The starting design was an antibody Fv, a heavy chain (HC) and a light chain (LC) variable domain, placed against oxidized low-density lipoprotein receptor 1. Every structure and outcome described here was predicted by computer, and none has been tested at the bench.

Target sequence: PCPQDWFWHEENCYLFSSDPFNWEKSQKNCLSLDAQLLKINSTADLDFIQKVISHSSSAFWMGLSKRKPNNTWLWEDGSPLMPQLFRLQGAVSQKYPSGTCAYIQRGAVFGENCALVAFSVCQKKANLLKAY

Starting design: VH: QVQLVQSGAEVKKPGASVKVSCKASGYTFTIGLIHWVRQAPGQGLEWMGYIWERKNLTKYNEKFKGKATMTSDTSASTAYMELSSLRSDDTAVYYCARIGDENNGFEYWGQGTTVTVSS VL: DIVMTQSPSTLSASVGDRVTITCKASQSEMDDKAWYQQKPGKAPKLLISDTTKLLSGVPSRFSGSGSGTEFTLTISSLQPDDFATYFCQQDGKFINTFGQGTKLEIK

Structure prediction before any mutation:
């Protein structure tokens, strides 16, 4: 249902990339793999991601960023962050020329300068037909 | 002001090794990647790889695996590249470079280090 | 691997001329293209990033364009300071690739 080295969870495949890029390059990297940066839709999704990274001290970019003009946190598909899902920490009120983006690290989600370098999580739909 | 300052020119015999340094100033060293680029005499630019100083994580262009070893010393804000088993075709200028804060090109370059390998 | 091929390899022109340097990629997976100017004995200088974004301090006579596999650098009115070697770059997914260079010489 998923390519080699991708994690399968529910209807999606996830790649935890160890290529260190800023947020924009991380998104382009995921797009080149027919994927997008991580979107967390539920507490089950969040728990899965936290479990996979539980032994890592690395930061992973996700597909959540502040969008103009209202400086609202939106996923890359345009949907809003559900406030009960998790609480953003870090530099959430700071304004950076390159924008403010979200990463997950040790189970917490932080806002930070999009120009910083981090790992990333890519996500795409799983091929469930092959599994049957 | 962001600066990358490299070590001086080196003349080496075949079979020796050389370690080139790239000292960063004017910004926080651990934020980004240091890339290495070589330019043989009269030739174009070749990307050799990068090091992420914060994690001491490297990626090499396949052509230079086994030839180049990239390391860093975060306390000295310095990246290093060591070339081993030097041959005459390793003669080149070696640059360190860094992507800009507001763009995705190599905005910052060291002045270059000329390594000459001759008998 | 992506191969970047520049044309022409050498270009002779006069002050005031409009010049265009073309860079073709063997595959197009990314939109990130850059252009550099290099003078003898000096490190390359970034002129344009992200295909069209002119760097601060670079004269407005320089412009970049293109998409897919073909990209261009244009100098609208050549100045004496512009005689140098120019390199394109694709900073693709994981491997940075430079073109072979175009030497711009005074006619």
């Amino acid at each position: 249902p998923c390519p080699q080295d991708w994690f399968w969870h529910e209807e999606n495949c996830y790649l935890f990339s160890s290529d260190p890029f800023n947020w924009e390059k991380s998104q382009k990297n995921c797009l080149s793999l027919d994927a997008q940066l991580l979107k967390i839709n539920s507490t089950a999704d969040l728990d899965f991601i936290q479990k996979v990274i539980s032994h890592s001290s690395s930061a992973f970019w996700m597909g959540l960023s502040k969008r103009k003009p209202n400086n609202t946190w939106l996923w890359e598909d345009g949907s809003p962050l559900m406030p009960q899902l998790f609480r953003l920490q870090g530099a959430v009120s700071q304004k950076y020329p390159s924008g403010t983006c979200a990463y997950i690290q040790r189970g917490a989600v932080f806002g930070e300068n999009c120009a910083l370098v981090a790992f990333s999580v890519c996500q795409k739909k799983a091929n469930l037909l092959k599994a049957y | 002001q962001v600066q990358l300052v490299q070590s001086g020119a080196e003349v080496k015999k075949p079979g020796a090794s050389v370690k080139v340094s790239c000292k960063a100033s004017g910004y926080t060293f651990t934020i980004g990647l240091i890339h290495w680029v070589r330019q043989a005499p009269g030739q174009g630019l070749e990307w050799m790889g990068y090091i992420w100083e914060r994690k001491n994580l490297t990626k090499y262009n396949e052509k230079f695996k086994g030839k180049a070893t990239m390391t860093s010393d975060t306390s000295a804000s310095t990246a290093y590249m060591e070339l081993s088993s030097l041959r005459s075709d390793d003669t080149a200028v070696y640059y360190c470079a860094r992507i800009g804060d507001e763009n995705n090109g190599f905005e910052y370059w060291g002045q270059g280090t000329t390594v000459t390998v001759s008998s | 691997d992506i191969v970047m091929t520049q044309s022409p390899s050498t270009l002779s022109a006069s002050v005031g001329d409009r010049v265009t340097i073309t860079c073709k990629a063997s595959q197009s997976e990314m939109d990130d293209k850059a252009w550099y100017q290099q003078k003898p004995g000096k490190a390359p200088k970034l002129l344009i990033s992200d295909t069209t974004k002119l760097l601060s301090g670079v004269p407005s006579r320089f412009s970049g364009s293109g998409s897919g596999t073909e990209f261009t650098l244009t100098i609208s009115s050549l100045q004496p300071d512009d005689f140098a070697t120019y390199f394109c770059q694709q900073d693709g997914k994981f491997i940075n690739t430079f073109g072979q260079g175009t030497k711009l010489e005074i006619k």

Residues are numbered sequentially along each chain, not by an antibody scheme, and binder residues always carry HC or LC.

The heavy chain covered a mostly hydrophobic patch of target loops. HC W52 lay against target P20, V117, A118 and F119, with HC L33, HC Y50 and HC L57 also gathered around target P20, and HC I31 resting on target L116. In CDR-H3, HC D101 and HC E102 reached target S98 and P97, respectively. The light chain faced a charged helix, where LC D32 formed a salt bridge with target K28, LC D91 formed one with target K25, and LC D50 sat near the like charge of target E24.

Each candidate was made from the best design so far, called the reference, and compared with it.

The first candidate was HC G32→F, in CDR-H1, where the glycine only grazed target V117. The mutation was predicted to be harmful, and the starting design remained the reference. The candidate had no reliable placement on the target, so there were no contacts to explain the loss.

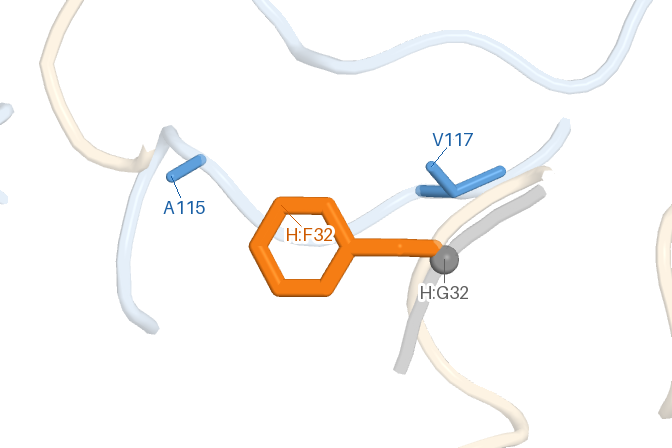
HC G32→F is shown with target A115 and V117, with the old side chain in gray, the new one in orange and the target's residues in blue. Throughout, dashed lines are the polar contacts of just the one model drawn; the text follows the consensus of the predictions, so the two can differ.

HC N104→S + LC K93→H altered the third CDR of each chain. The asparagine had leaned on target K25, while the lysine had brushed target F21 and S32. This candidate was a far poorer predicted binder and was dropped. No dependable complex emerged. The shorter serine may have lost its reach to the helix, but its effect could not be separated from that of the histidine.

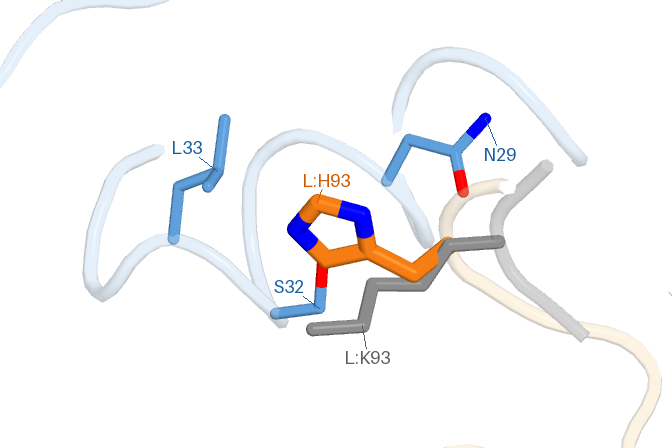
LC K93→H is shown near target N29, S32 and L33.

HC I31→N + LC F94→N replaced two hydrophobic side chains with amides. The isoleucine had touched target L116, and the phenylalanine, in CDR-L3, had lain against target D19, F21 and N29. The modelled interaction got stronger, and both mutations entered the reference.

HC N31 kept the contact with target L116 and added hydrogen bonds to the backbone of target V117, through both its own backbone and its side chain. LC N94 retained only the packing against target F21. The gain may have come from better anchoring of CDR-H1, or from a polar light-chain residue suiting its partly polar surroundings. Neither mutation could be credited alone.

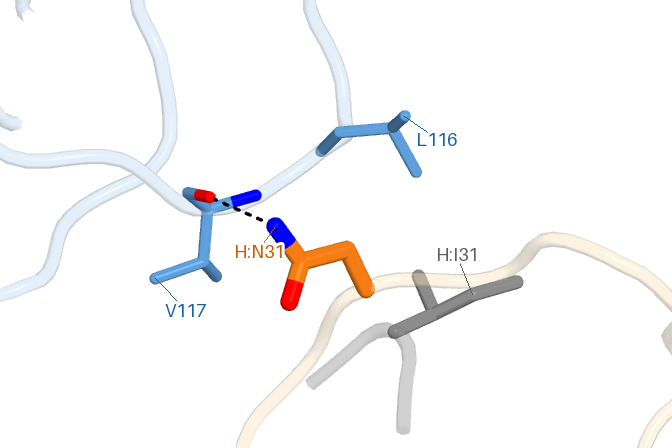
HC I31→N is shown beside target L116 and V117.

HC W52→F put a smaller aromatic ring in CDR-H2, where tryptophan had spanned target P20, V117, A118 and F119. The change was expected to hurt badly and was not kept. The binder could no longer be placed with confidence. Although this substitution is often called conservative, a single ring probably could not cover the surface that the fused rings of tryptophan had covered.

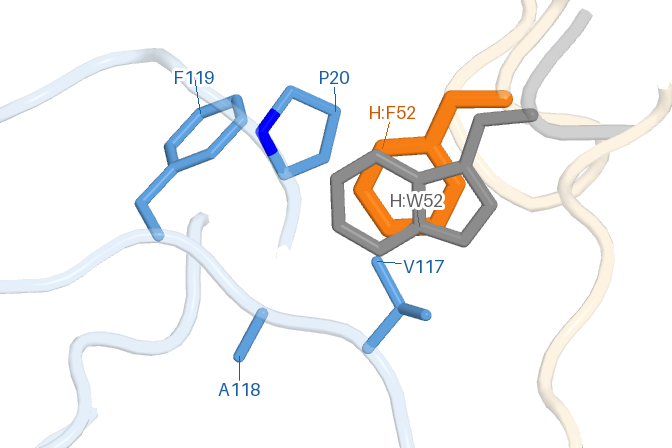
HC W52→F is shown among target P20, V117, A118 and F119.

HC N31→L exchanged the asparagine that touched target L116 and hydrogen-bonded to target V117 for a nonpolar residue of similar size. It was predicted to be harmless but no real improvement, so the asparagine stayed. Leucine packed against target A115 and L116 and preserved the backbone-to-backbone bond with target V117. The lost side-chain hydrogen bond was therefore probably worth little, or was offset by the added packing.

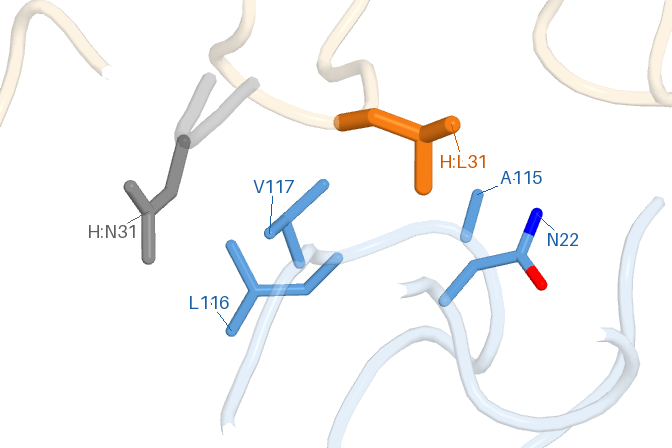
HC N31→L is shown with target N22, A115, L116 and V117, with the old binder laid onto the new pose.

In HC Y50→I + HC N104→Y, one position gave up a ring and another received one. HC Y50 had contacted target P20, and HC N104 had contacted target K25. The pair underperformed severely in silico, leaving the reference unchanged, and gave no trustworthy pose. Aromatic rings stack well on proline, so removing the tyrosine may have been costly. The new tyrosine could equally have crowded the helix.

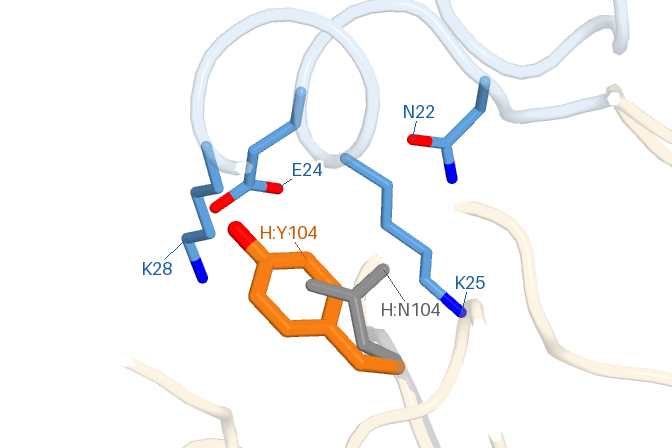
HC N104→Y is overlaid on the earlier design's pose, near target N22, E24, K25 and K28.

Next came HC W52→Y + HC D101→W. The original tryptophan had covered target P20 and V117 through F119, and the aspartate had been linked to target S98 by a backbone hydrogen bond. The modelled interaction became much weaker, and the candidate was set aside. Its binding geometry was uncertain. Given the earlier phenylalanine result, losing HC W52 could have been enough, though the added bulk in CDR-H3 may have contributed.

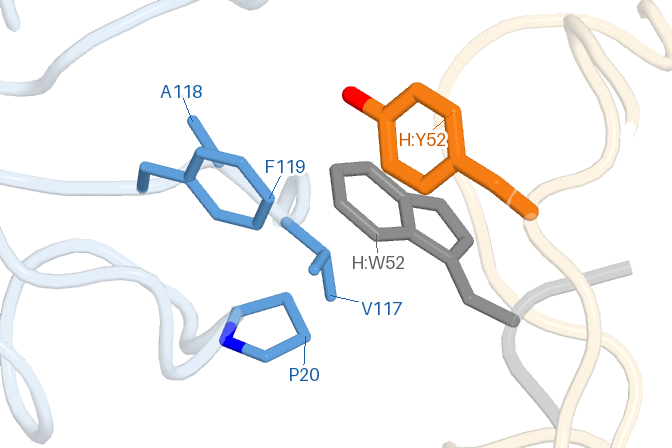
HC W52→Y is shown with target P20, V117, A118 and F119.

HC G32→F was then tried on the reference that carried HC N31 and LC N94. The glycine still made only glancing contact with target V117. This candidate was a far better predicted binder and became the reference. The phenylalanine settled against target A115 and L116, and elsewhere HC K55 gained a hydrogen bond to target S58.

The ring plausibly extended the hydrophobic contact, but that could not be the whole explanation, because the same mutation had been predicted to harm the starting design. The two backgrounds differed only by HC I31→N + LC F94→N. Perhaps the neighboring backbone bond to target V117 held CDR-H1 where the ring could fit. The general lesson was that a mutation's effect can reverse when its surroundings change.

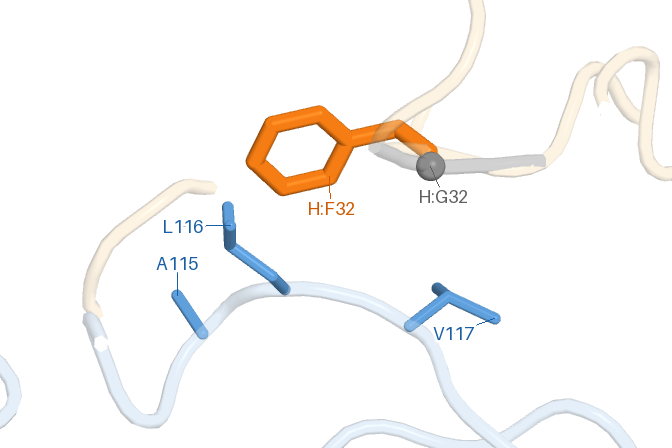
HC G32→F is shown beside target A115, L116 and V117.

HC W52→A + LC G92→Y removed a large side chain from one chain and added one to the other. The tryptophan had retained its contacts with target P20, V117, A118 and F119, whereas the glycine had scarcely met target K25. Together the mutations were predicted to be very harmful, and neither was retained. No convincing complex formed in the prediction. Alanine probably left the hydrophobic patch uncovered, and any separate effect of the tyrosine was hidden.

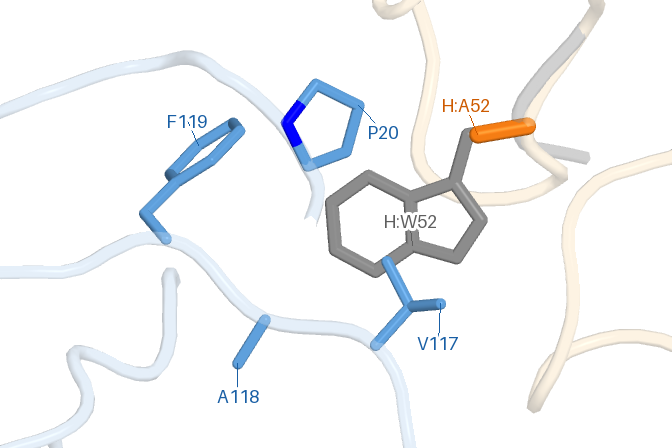
HC W52→A is superimposed on the earlier design's pose, with target P20, V117, A118 and F119.

HC N31→D introduced a negative charge with little change in shape. In this reference, the asparagine touched target L116 and bonded to target V117 through its backbone alone. The candidate performed about the same in silico, so the reference stood. Aspartate made the same contacts, which suggested that the backbone mattered more here than the particular side chain.

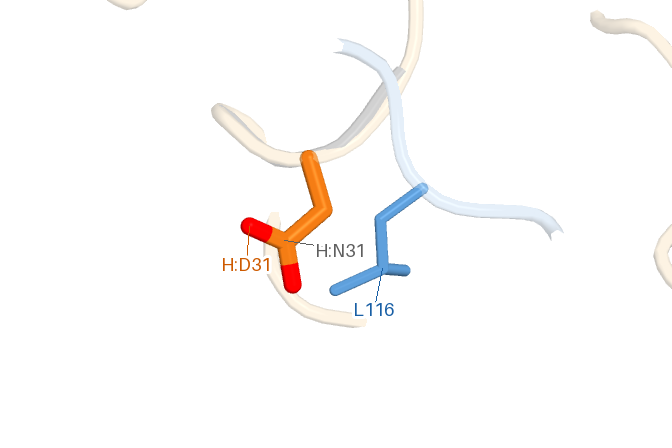
HC N31→D is shown next to target L116.

HC N31→L + LC D32→E paired another change at that asparagine, still in contact with target L116 and V117, with a longer acid in CDR-L1. LC D32 had formed a salt bridge with target K28 while lying near target E24. The combination was expected to hurt greatly and was discarded.

Leucine preserved the asparagine's contacts, and glutamate kept the salt bridge while no longer sitting close to target E24, so the contacts did not explain the loss. Because the leucine had been neutral earlier, suspicion fell on the glutamate. That earlier test, however, had preceded the arrival of HC F32 next door.

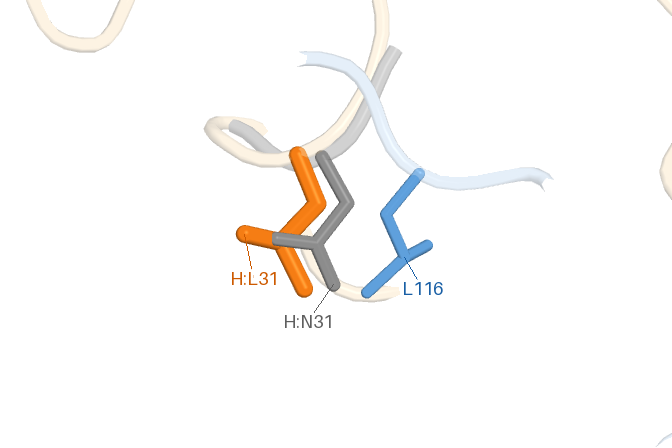
HC N31→L is shown next to target L116.

HC N104→T changed a CDR-H3 residue that by now hydrogen-bonded to target N22 and E24. The modelled interaction got weaker, and the asparagine was kept. Threonine made no consistent contact with the target, probably because its short, branched side chain could not put a polar group where the amide had been.

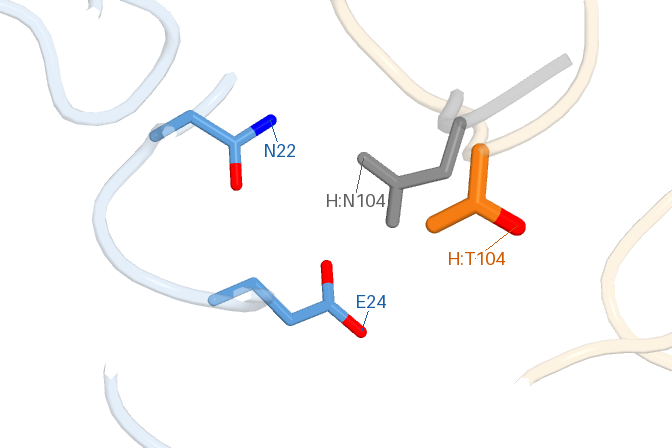
HC N104→T is shown with target N22 and E24.

HC W52→I offered an aliphatic side chain in place of the tryptophan lying across target P20, V117, A118 and F119. The result was a much poorer predicted binder, which was not carried forward. It lacked a reliable pose. As with phenylalanine, hydrophobicity alone seemed insufficient, and the patch apparently needed the broad, flat face of tryptophan.

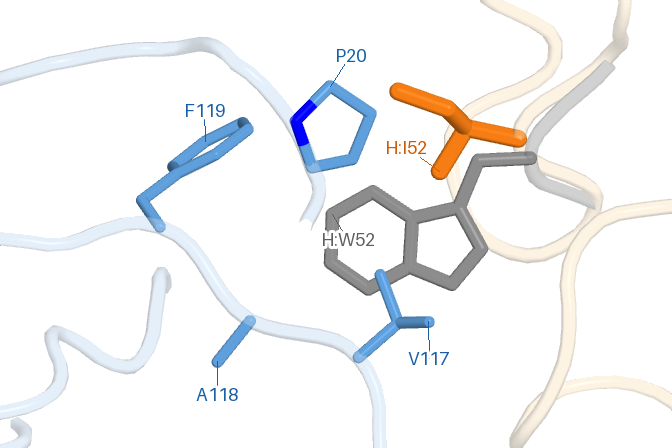
HC W52→I is laid onto the earlier design's pose, among target P20, V117, A118 and F119.

HC L33→Y + LC K93→W added an aromatic residue to each chain. The leucine had nestled against target P20 and V117, and the lysine at this stage hydrogen-bonded to target S32. This candidate underperformed by a wide margin in silico and was rejected. Its position on the target was unresolved. Either ring might have been too large for its site, and replacing the lysine may also have cost the hydrogen bond.

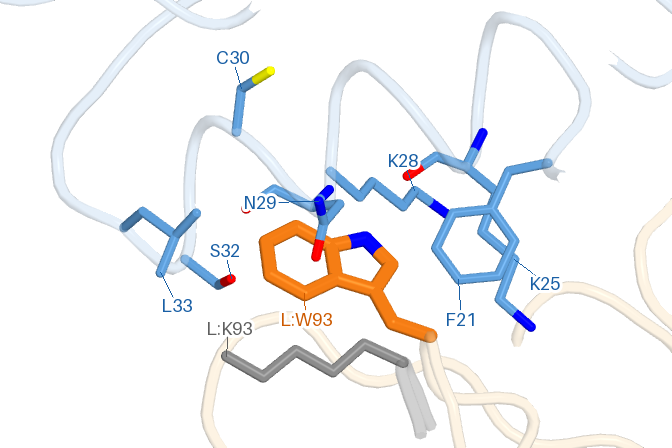
LC K93→W is overlaid on the earlier design's pose, near target F21, K25, K28, N29, C30, S32 and L33.

LC M30→Y + LC D31→A changed adjacent residues in CDR-L1. The methionine had touched target L31, while the aspartate had no lasting contact. The pair was predicted to be helpful and was taken into the reference.

The tyrosine lay against both target L31 and S32, and the alanine made no stable contact. Nearby, LC D32 and LC D91 gained packing against target K28 and K25, respectively, and LC N94 gained a hydrogen bond to target D19. The broader ring may have seated the light chain more snugly on the helix, although removing a charge from an acidic loop could also have helped.

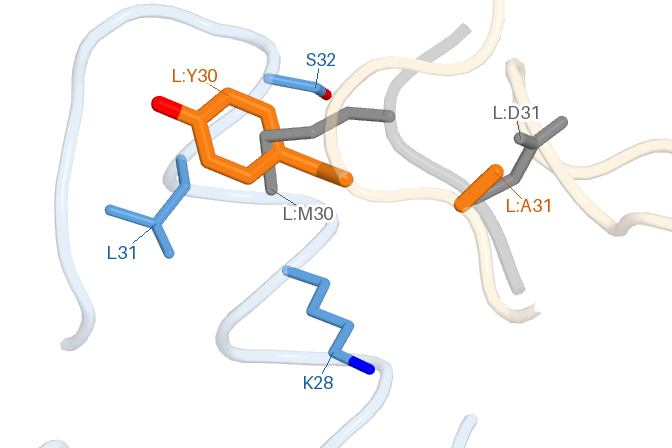
LC M30→Y + LC D31→A is shown with target K28, L31 and S32.

That candidate was the best overall, a far better predicted binder than the starting design, with a confidently modelled interface. It carried HC I31→N + HC G32→F + LC M30→Y + LC D31→A + LC F94→N.

Final design: VH: QVQLVQSGAEVKKPGASVKVSCKASGYTFTNFLIHWVRQAPGQGLEWMGYIWERKNLTKYNEKFKGKATMTSDTSASTAYMELSSLRSDDTAVYYCARIGDENNGFEYWGQGTTVTVSS VL: DIVMTQSPSTLSASVGDRVTITCKASQSEYADKAWYQQKPGKAPKLLISDTTKLLSGVPSRFSGSGSGTEFTLTISSLQPDDFATYFCQQDGKNINTFGQGTKLEIK

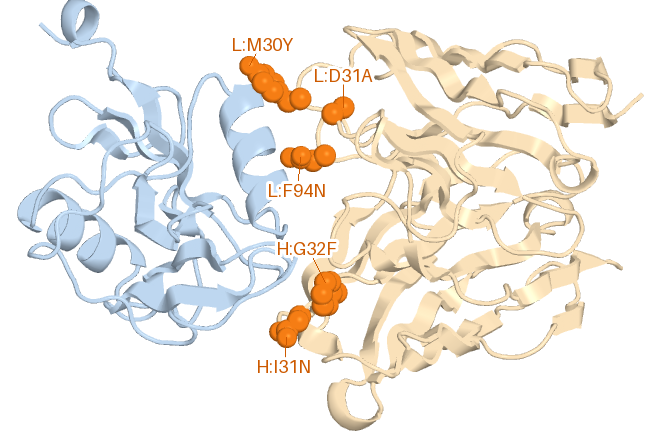
The whole final complex is shown with the target in pale blue, the binder in pale orange and the side chains that differ from the start as orange spheres.

Against this target, the predictions favored broad hydrophobic coverage of target P20 and A115 through F119. Tryptophan at HC 52 was central, flanked by HC L33, HC Y50 and HC L57, whose individual roles were not isolated. Phenylalanine at HC 32 was strongly favored, but only once HC N31 and LC N94 were present. HC 31 accepted asparagine, leucine or aspartate in single-mutation comparisons, each keeping the backbone bond to target V117.

Around the helix, the predictions favored well-placed polar groups: an amide at HC 104 for target N22 and E24, and aspartates at LC 32 and LC 91 for target K28 and K25. Tyrosine at LC 30, alanine at LC 31 and asparagine at LC 94 each belonged to a favored pair of mutations.

The predictions argued most clearly against replacing HC W52, and also against replacing HC N104. With less certainty, since these changes came in pairs, they disfavored removing the ring at HC 50, lengthening the acid at LC 32, and putting aromatic side chains at HC 33, HC 101, LC 92 or LC 93.